Engineer: What surface does this minibinder cover on its target, a periplasmic heavy metal sensor from Geobacteraceae?

The target sequence is: MNKGIKRVTAVLGAVALAGAITACKQCGSHHGDLSGKIKGHVAASLDKIDATEEQRGKINAGVDQVVADGQQLHKGNQGLANKVVACLLLDTPDRAWLHATVDEKAKEFTGFAHRTVDRLVEISAVLTPGQRAQLKKRYEAAHEEGK

The starting binder, 87 residues long, is: MTPEEKFDKLYDDLIDYIEEGEKNGDEIKTAKQAAEEILELQKMAGELGEEFFKTDDLIMLENYIEAMIKSKMLLLFIIAAYLKNNS

Folding the sequences together gives this model.
């Protein structure tokens, strides 16, 4: 069903979550300036709601924190799937390593999710209720068109 | 199908496959086979990222984020399914 799309808002939250996922420039991607792309989207959204310079400064700082956190998480987990596949294909997989990996990575991902939520709430609180309503309206219009 | 739809179909199929293996007592076999497919799923998530870079579209960015999160969570789900039989 299409309901899964609605859980993500056009607010800077969706943009900050993107920073969590992938690609720093150190990964060798020619077009891999994800941080720059995210900041461009943030700037465009703030322009559309007439954010003040003070609001922009606070929001950009929060976005930088989320992006950096996400880039570290991605970097620390590159190649994990390959290691898991290689382990599971052994005649006798290393079960202790698999258990430790589940425990460690579940803790890492959950910790990242909690920190991201806290930062997104802080970023959202910089805006007025009217500005948030404008962003929500723009987000919903964009997702209606994408169907 | 769109790249997002292709990703979601493989993701849902892998969830169903793992659950069916649990019902049938084939958890080890299905977890190993699902693990091989996770690499394709991660590749598809990367392709969604490329679509975002090309289009600079917020919806494509959201699709990319969701796909990356799903692929990482599915990896943990596969490991857990494998370990269930031998705990």
């Amino acid at each position: 069903m299409n309901k899964g799309i609605k859980r993500v808002t056009a607010v800077l939250g969706a943009v900050a979550l993107a920073g969590a996922i992938t690609a720093c420039k150190q990964c060798g991607s020619h077009h891999g300036d994800l941080s720059g792309k995210i900041k461009g989207h943030v700037a465009a959204s703030l322009d559309k709601i007439d954010a003040t310079e003070e609001q922009r400064g606070k929001i950009n700082a929060g976005v930088d924190q989320v992006v950096a956190d996400g880039q570290q998480l991605h970097k620390g987990n590159q190649g994990l799937a390959n290691k898991v596949v290689a382990c599971l294909l052994l005649d006798t997989p290393d079960r202790a390593w698999l258990h430790a990996t589940v425990d460690e990575k579940a803790k890492e991902f959950t910790g990242f999710a909690h920190r991201t939520v806290d930062r997104l709430v802080e970023i959202s609180a910089v805006l007025t209720p009217g500005q948030r309503a404008q962003l929500k309206k723009r987000y919903e219009a964009a997702h209606e068109e994408g169907k | 199908m769109t790249p997002e739809e292709k990703f979601d179909k493989l993701y849902d199929d892998l969830i169903d496959y793992i659950e069916e293996g649990e019902k049938n007592g084939d958890e080890i076999k299905t977890a190993k086979q699902a693990a091989e497919e996770i690499l394709e799923l991660q590749k598809m998530a990367g392709e969604l990222g490329e679509e975002f870079f090309k289009t600079d579209d917020l919806i494509m960015l959201e699709n990319y984020i969701e796909a990356m999160i799903k692929s990482k969570m599915l990896l943990l789900f596969i490991i857990a399914a494998y370990l269930k039989n031998n705990s």

Analyst: It covers a mostly helical surface of hydrophobic patches mixed with polar side chains. Binder helix 2 meets the target around Lys37 and Leu88, while helix 3 reaches target Ala18, Leu98, Phe109 and His143. All structures and binding effects here are computed, not measured.

Engineer: With that as the working design, what do the substitutions Glu36Leu/Leu39Asn/Leu61Val/Ile65Trp do?

Analyst: Predicted binding is much weaker. Originally, binder Leu39 rests on target Ala81, Asn82 and Val85, and binder Leu61 and Ile65 share target Ala18. The variant has no reliable placement, so its contacts cannot identify a culprit.

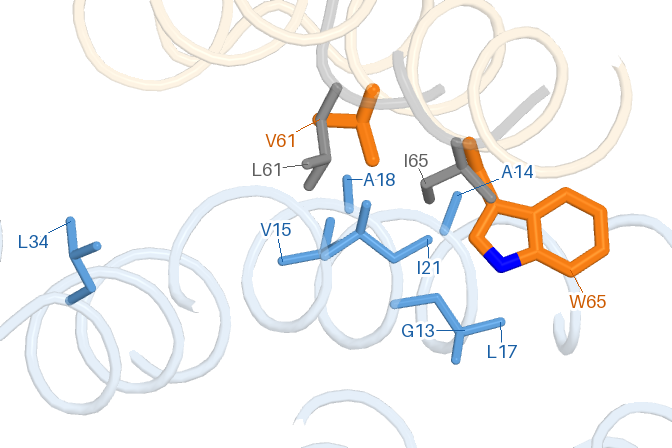
Ile65Trp and Leu61Val, with old side chains gray and new ones orange, near target Leu17, Ala18 and Ile21 in blue. Here and below, any dashes link polar atoms that lie close in one sampled model; only those that persist from model to model count as bonds in the text.

Engineer: What about Phe53His/Leu58Asn/Tyr64Val/Leu75Ile?

Analyst: A large predicted loss. The replaced residues lie against target Lys37, His41, Thr22 and Leu80, respectively. Several patches change at once, and the new binding geometry is uncertain.

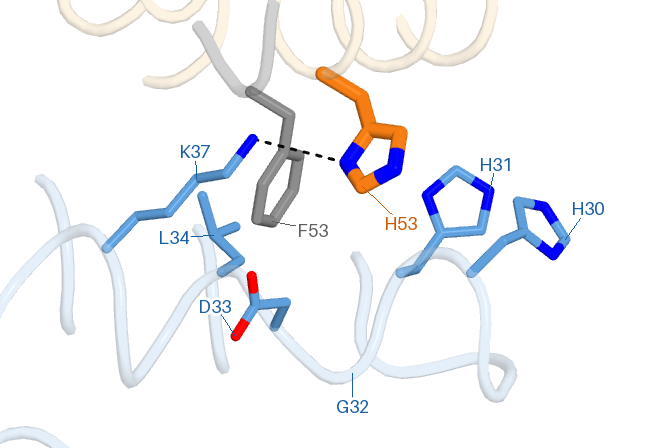
Phe53His beside target Asp33, Leu34 and Lys37.

Engineer: And Lys32Ala/Asp57Glu?

Analyst: It comes out far behind in the prediction. Binder Lys32 touches target Leu88 and hydrogen-bonds to its backbone, while binder Asp57 has no steady partner. Alanine may forfeit that hold, but there is no dependable pose to confirm it.

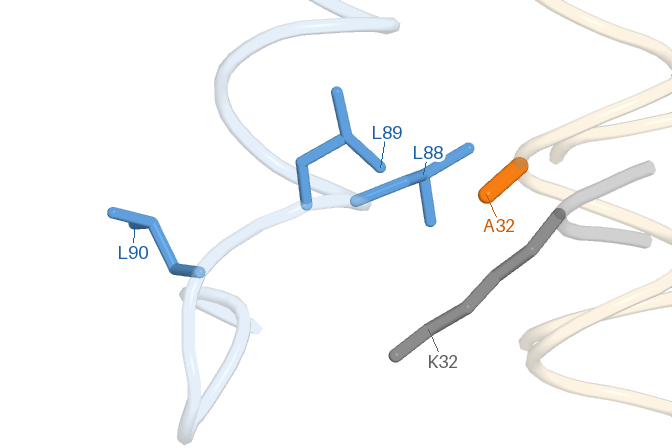
Lys32Ala near target Leu88 and Leu89.

Engineer: How does Lys32Trp/Ile65Val fare?

Analyst: The predicted effect is negative. Binder Trp32 trades the hydrogen bond to target Leu88 for packing against Leu89. Binder Val65 only grazes target Ala18, where isoleucine covers both it and Leu17, and binder Phe52 loses target Leu34. Thinner packing may contribute.

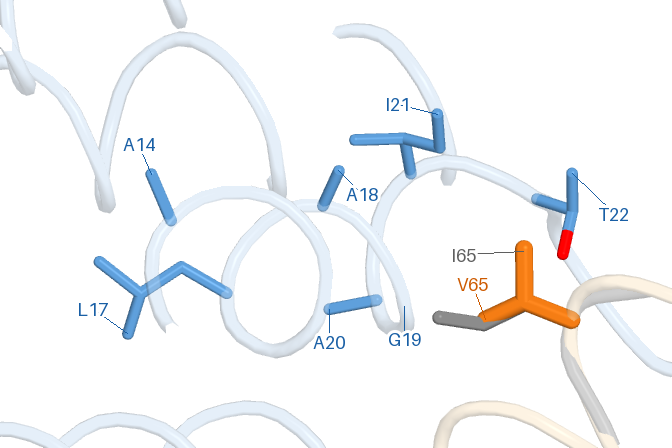
Ile65Val near target Leu17 and Ala18.

Engineer: What happens with Leu61Tyr/Ile65Trp?

Analyst: The pair is predicted to diminish binding sharply. Two large rings may crowd the patch around target Ala18 that leucine and isoleucine cover, though the variant's own contacts are unresolved.

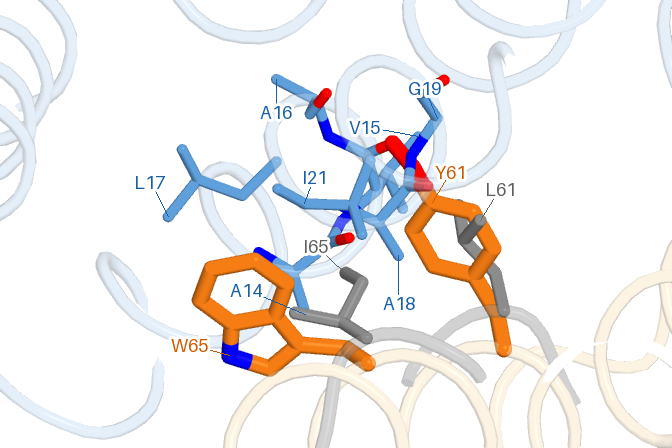
Ile65Trp and Leu61Tyr near target Leu17, Ala18 and Ile21.

Engineer: And Phe53Glu/Tyr64Phe/Lys72Phe/Leu75Phe?

Analyst: Predicted binding is far weaker. The original side chains meet target Lys37, Thr22, Phe109 and Leu80, respectively. With no trustworthy new arrangement, no single substitution can be blamed.

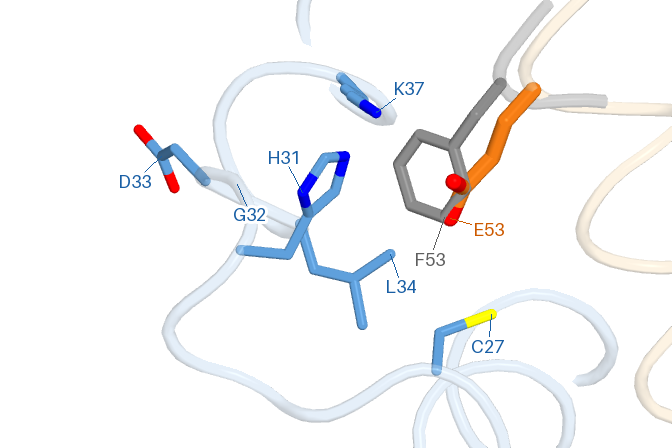
Phe53Glu beside target Asp33, Leu34 and Lys37.

Engineer: What does Ala35Ile/Phe53Ala do?

Analyst: It brings a large predicted loss. Binder Ala35 brushes target Val85 and Leu88, and binder Phe53 covers target Asp33, Leu34 and Lys37. Added bulk at one site or lost reach at the other could matter, but the variant's position is unclear.

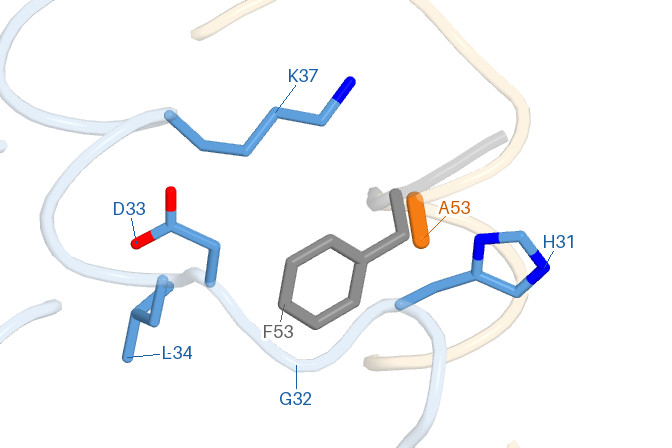
Phe53Ala near target Asp33, Leu34 and Lys37, with the variant laid onto the working design's pose.

Engineer: How about Ala35Leu/Ile59Val/Met68Phe/Leu83Phe?

Analyst: The predicted effect is strongly negative. Beforehand, binder Ile59 meets target His143, Met68 meets target Ile21, and Leu83 meets target Leu98 and His99. Three side chains grow, so crowding is plausible, although no convincing complex emerges.

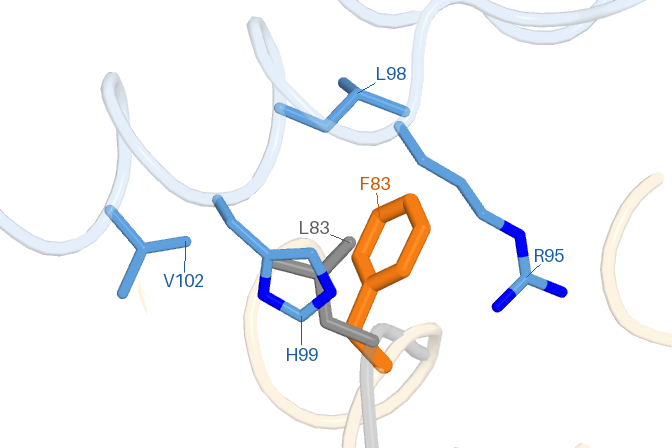
Leu83Phe near target Arg95, Leu98 and His99.

Engineer: And Gly49His/Met68Lys?

Analyst: Predicted binding is much stronger, and this becomes the working design. Neither new side chain has a steady target contact, and binder position 68 gives up target Ile21. The binder shifts, bringing its Ala31 and Ala34 onto target Leu88 and its Ala35 onto target Leu89. Meanwhile binder Lys32 stops packing against target Leu88, and binder Leu39 leaves target Ala81 and Asn82. The close fit of the alanines may explain the gain, but neither substitution can be credited alone.

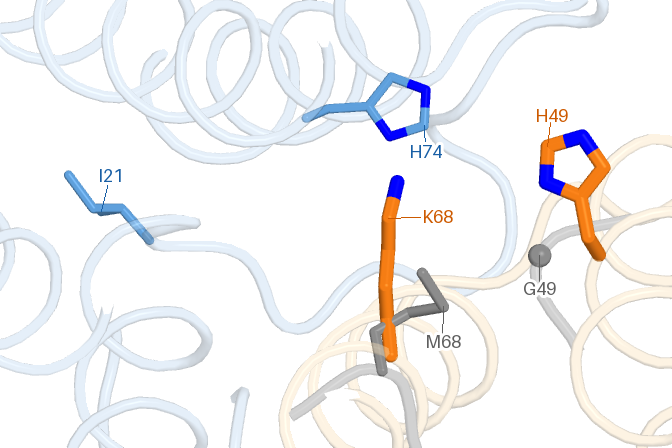
Met68Lys and Gly49His, with target Ile21 and His74.

Engineer: What comes of Ile69Asn/Lys72Trp?

Analyst: It falls far behind in the prediction. Binder position 72 moves from target Phe109 to Asn77 and Leu80, and binder Asn69 skims target Leu17. The pose shifts and the new alanine contacts disappear, which probably outweighs the packing regained nearby.

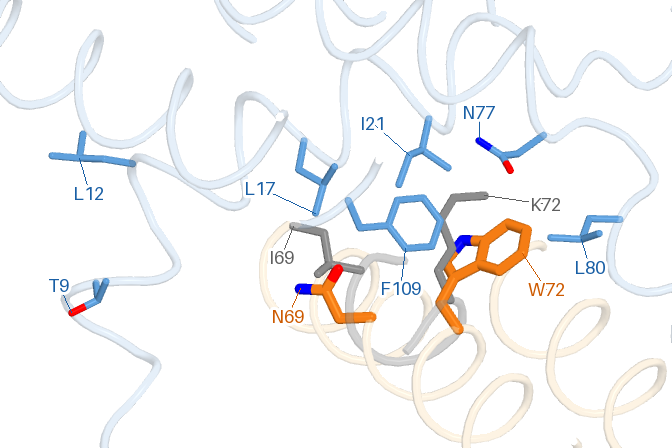
Lys72Trp and Ile69Asn among target Leu17, Asn77, Leu80 and Phe109.

Engineer: And Ala80Met/Ser87Arg?

Analyst: A large predicted loss. Binder Met80 gains target Val102, while position 87 loses a faint touch on target Arg95. Binder Asp56 adds a salt bridge to target Lys37, but binder Ala31, Ala34 and Ala35 all leave target Leu88, apparently a poor trade.

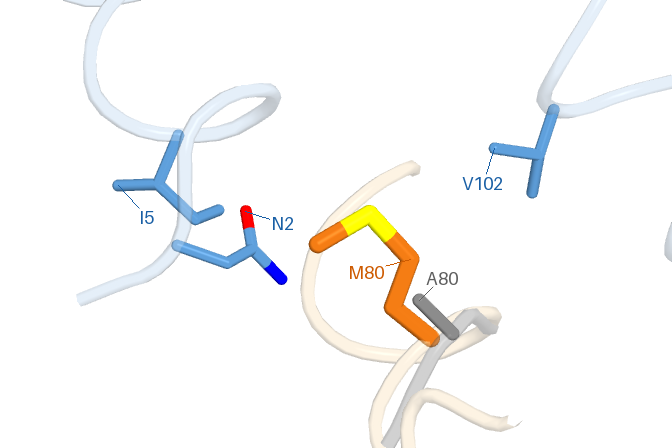
Ala80Met with target Asn2, Ile5 and Val102.

Engineer: How does Ala31Glu/Phe53Leu compare?

Analyst: Predicted binding is much weaker. Binder Ala31 sits against target Leu88, an unlikely home for a charge, and binder Phe53 spans target Gly32, Asp33, Leu34 and Lys37. The variant cannot be placed reliably, so either substitution could be responsible.

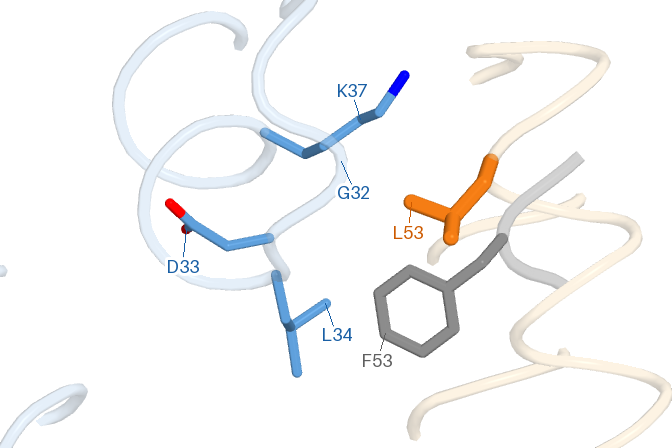
Phe53Leu beside target Gly32, Asp33, Leu34 and Lys37.

Engineer: What about Phe53Leu/Met60Ser?

Analyst: The predicted effect is strongly negative. Binder Leu53 keeps only target Lys37, adding a backbone hydrogen bond, and position 60 has no steady contact either way. The binder shifts and again loses alanine packing against target Leu88 and Leu89, a likely cost.

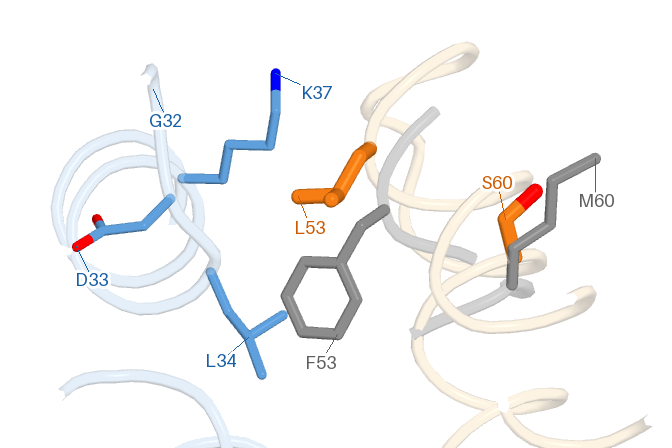
Phe53Leu and Met60Ser, with target Asp33, Leu34 and Lys37.

Engineer: And Ala34Tyr/Asn86Tyr?

Analyst: That is predicted to diminish binding. Binder position 86 keeps its backbone hydrogen bond to target Arg95, but binder Tyr34 hardly meets target Leu88, where alanine packs. The pose shifts, perhaps to accommodate the ring.

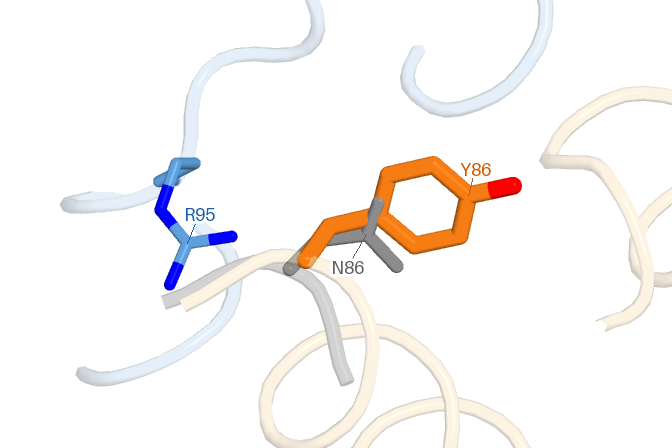
Asn86Tyr beside target Arg95.

Engineer: What does Ala45Phe/Phe53Lys/Met73Leu/Leu75Phe do?

Analyst: It comes out ahead in the prediction and becomes the working design. Binder Leu73 packs against target Phe109, which methionine only grazes, and binder Phe75 adds target Val84 to Leu80 and Ala81. Binder Lys53 exchanges the ring's packing for a backbone hydrogen bond to target Lys37, Phe45 finds no steady partner, and binder Ile38 loses target Ala81. Fuller hydrophobic packing along helix 3 may be the reason, though no substitution is isolated.

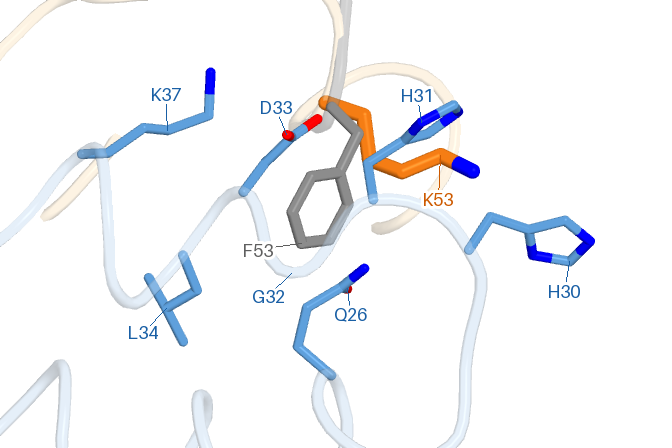
Phe53Lys near target Asp33, Leu34 and Lys37.

Engineer: How about Lys9Gln/Lys72Phe?

Analyst: Predicted binding is far weaker. Binder position 9 has no steady contact before or after. Binder Phe72 keeps target Phe109 but swaps Ile21 for Cys24, and as the pose shifts, binder Leu76 loses target Lys105. Lysine's flexible chain may fit here better than a ring.

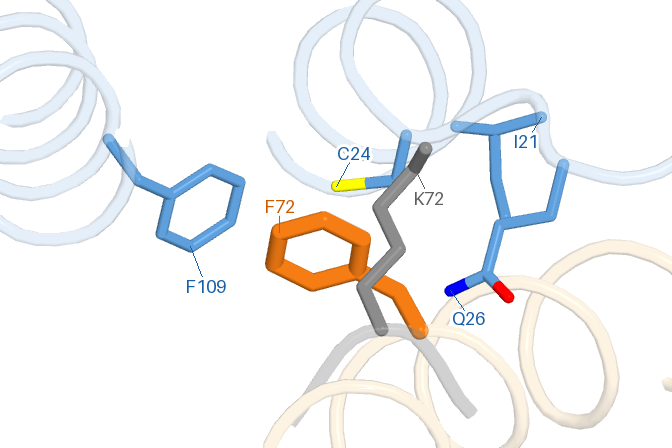
Lys72Phe among target Ile21, Cys24 and Phe109.

Engineer: Which design is best overall?

Analyst: The one combining Gly49His/Met68Lys with Ala45Phe/Phe53Lys/Met73Leu/Leu75Phe. Its predicted binding is much stronger than the starting binder's, and its interface is modelled with confidence.

Its sequence is: MTPEEKFDKLYDDLIDYIEEGEKNGDEIKTAKQAAEEILELQKMFGELHEEFKKTDDLIMLENYIEAKIKSKLLFLFIIAAYLKNNS

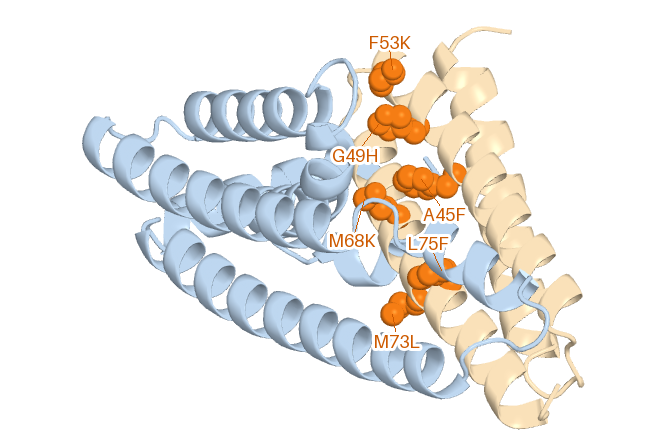
The whole final complex, with the target pale blue, the binder pale orange and side chains that differ from the start as orange spheres.

Engineer: So what does this target want from a binder?

Analyst: The predictions favor small side chains at binder positions 31, 34 and 35, where alanines lie close against target Leu88 and Leu89. Along helix 3 they favor hydrophobic packing: Leu73 on target Phe109, Phe75 on target Leu80, Ala81 and Val84, and Ile79, Tyr82 and Leu83 around target Leu98. Long, flexible chains appear to suit binder positions 68 and 72, where both lysines end up against target Ile21.

Polar contacts complete the modelled interface, with binder Asp56 hydrogen-bonding to target His41 and binder Glu62 to target His143. Binder position 53 can do without a ring, at least alongside its companion substitutions.

The predictions argue against aromatic rings at binder position 72, bulky aromatics at 61 and 65, and bulk or charge on the alanine face, though each warning rests on combined substitutions. They also disfavor gaining a contact elsewhere at the price of lifting those alanines off target Leu88 and Leu89.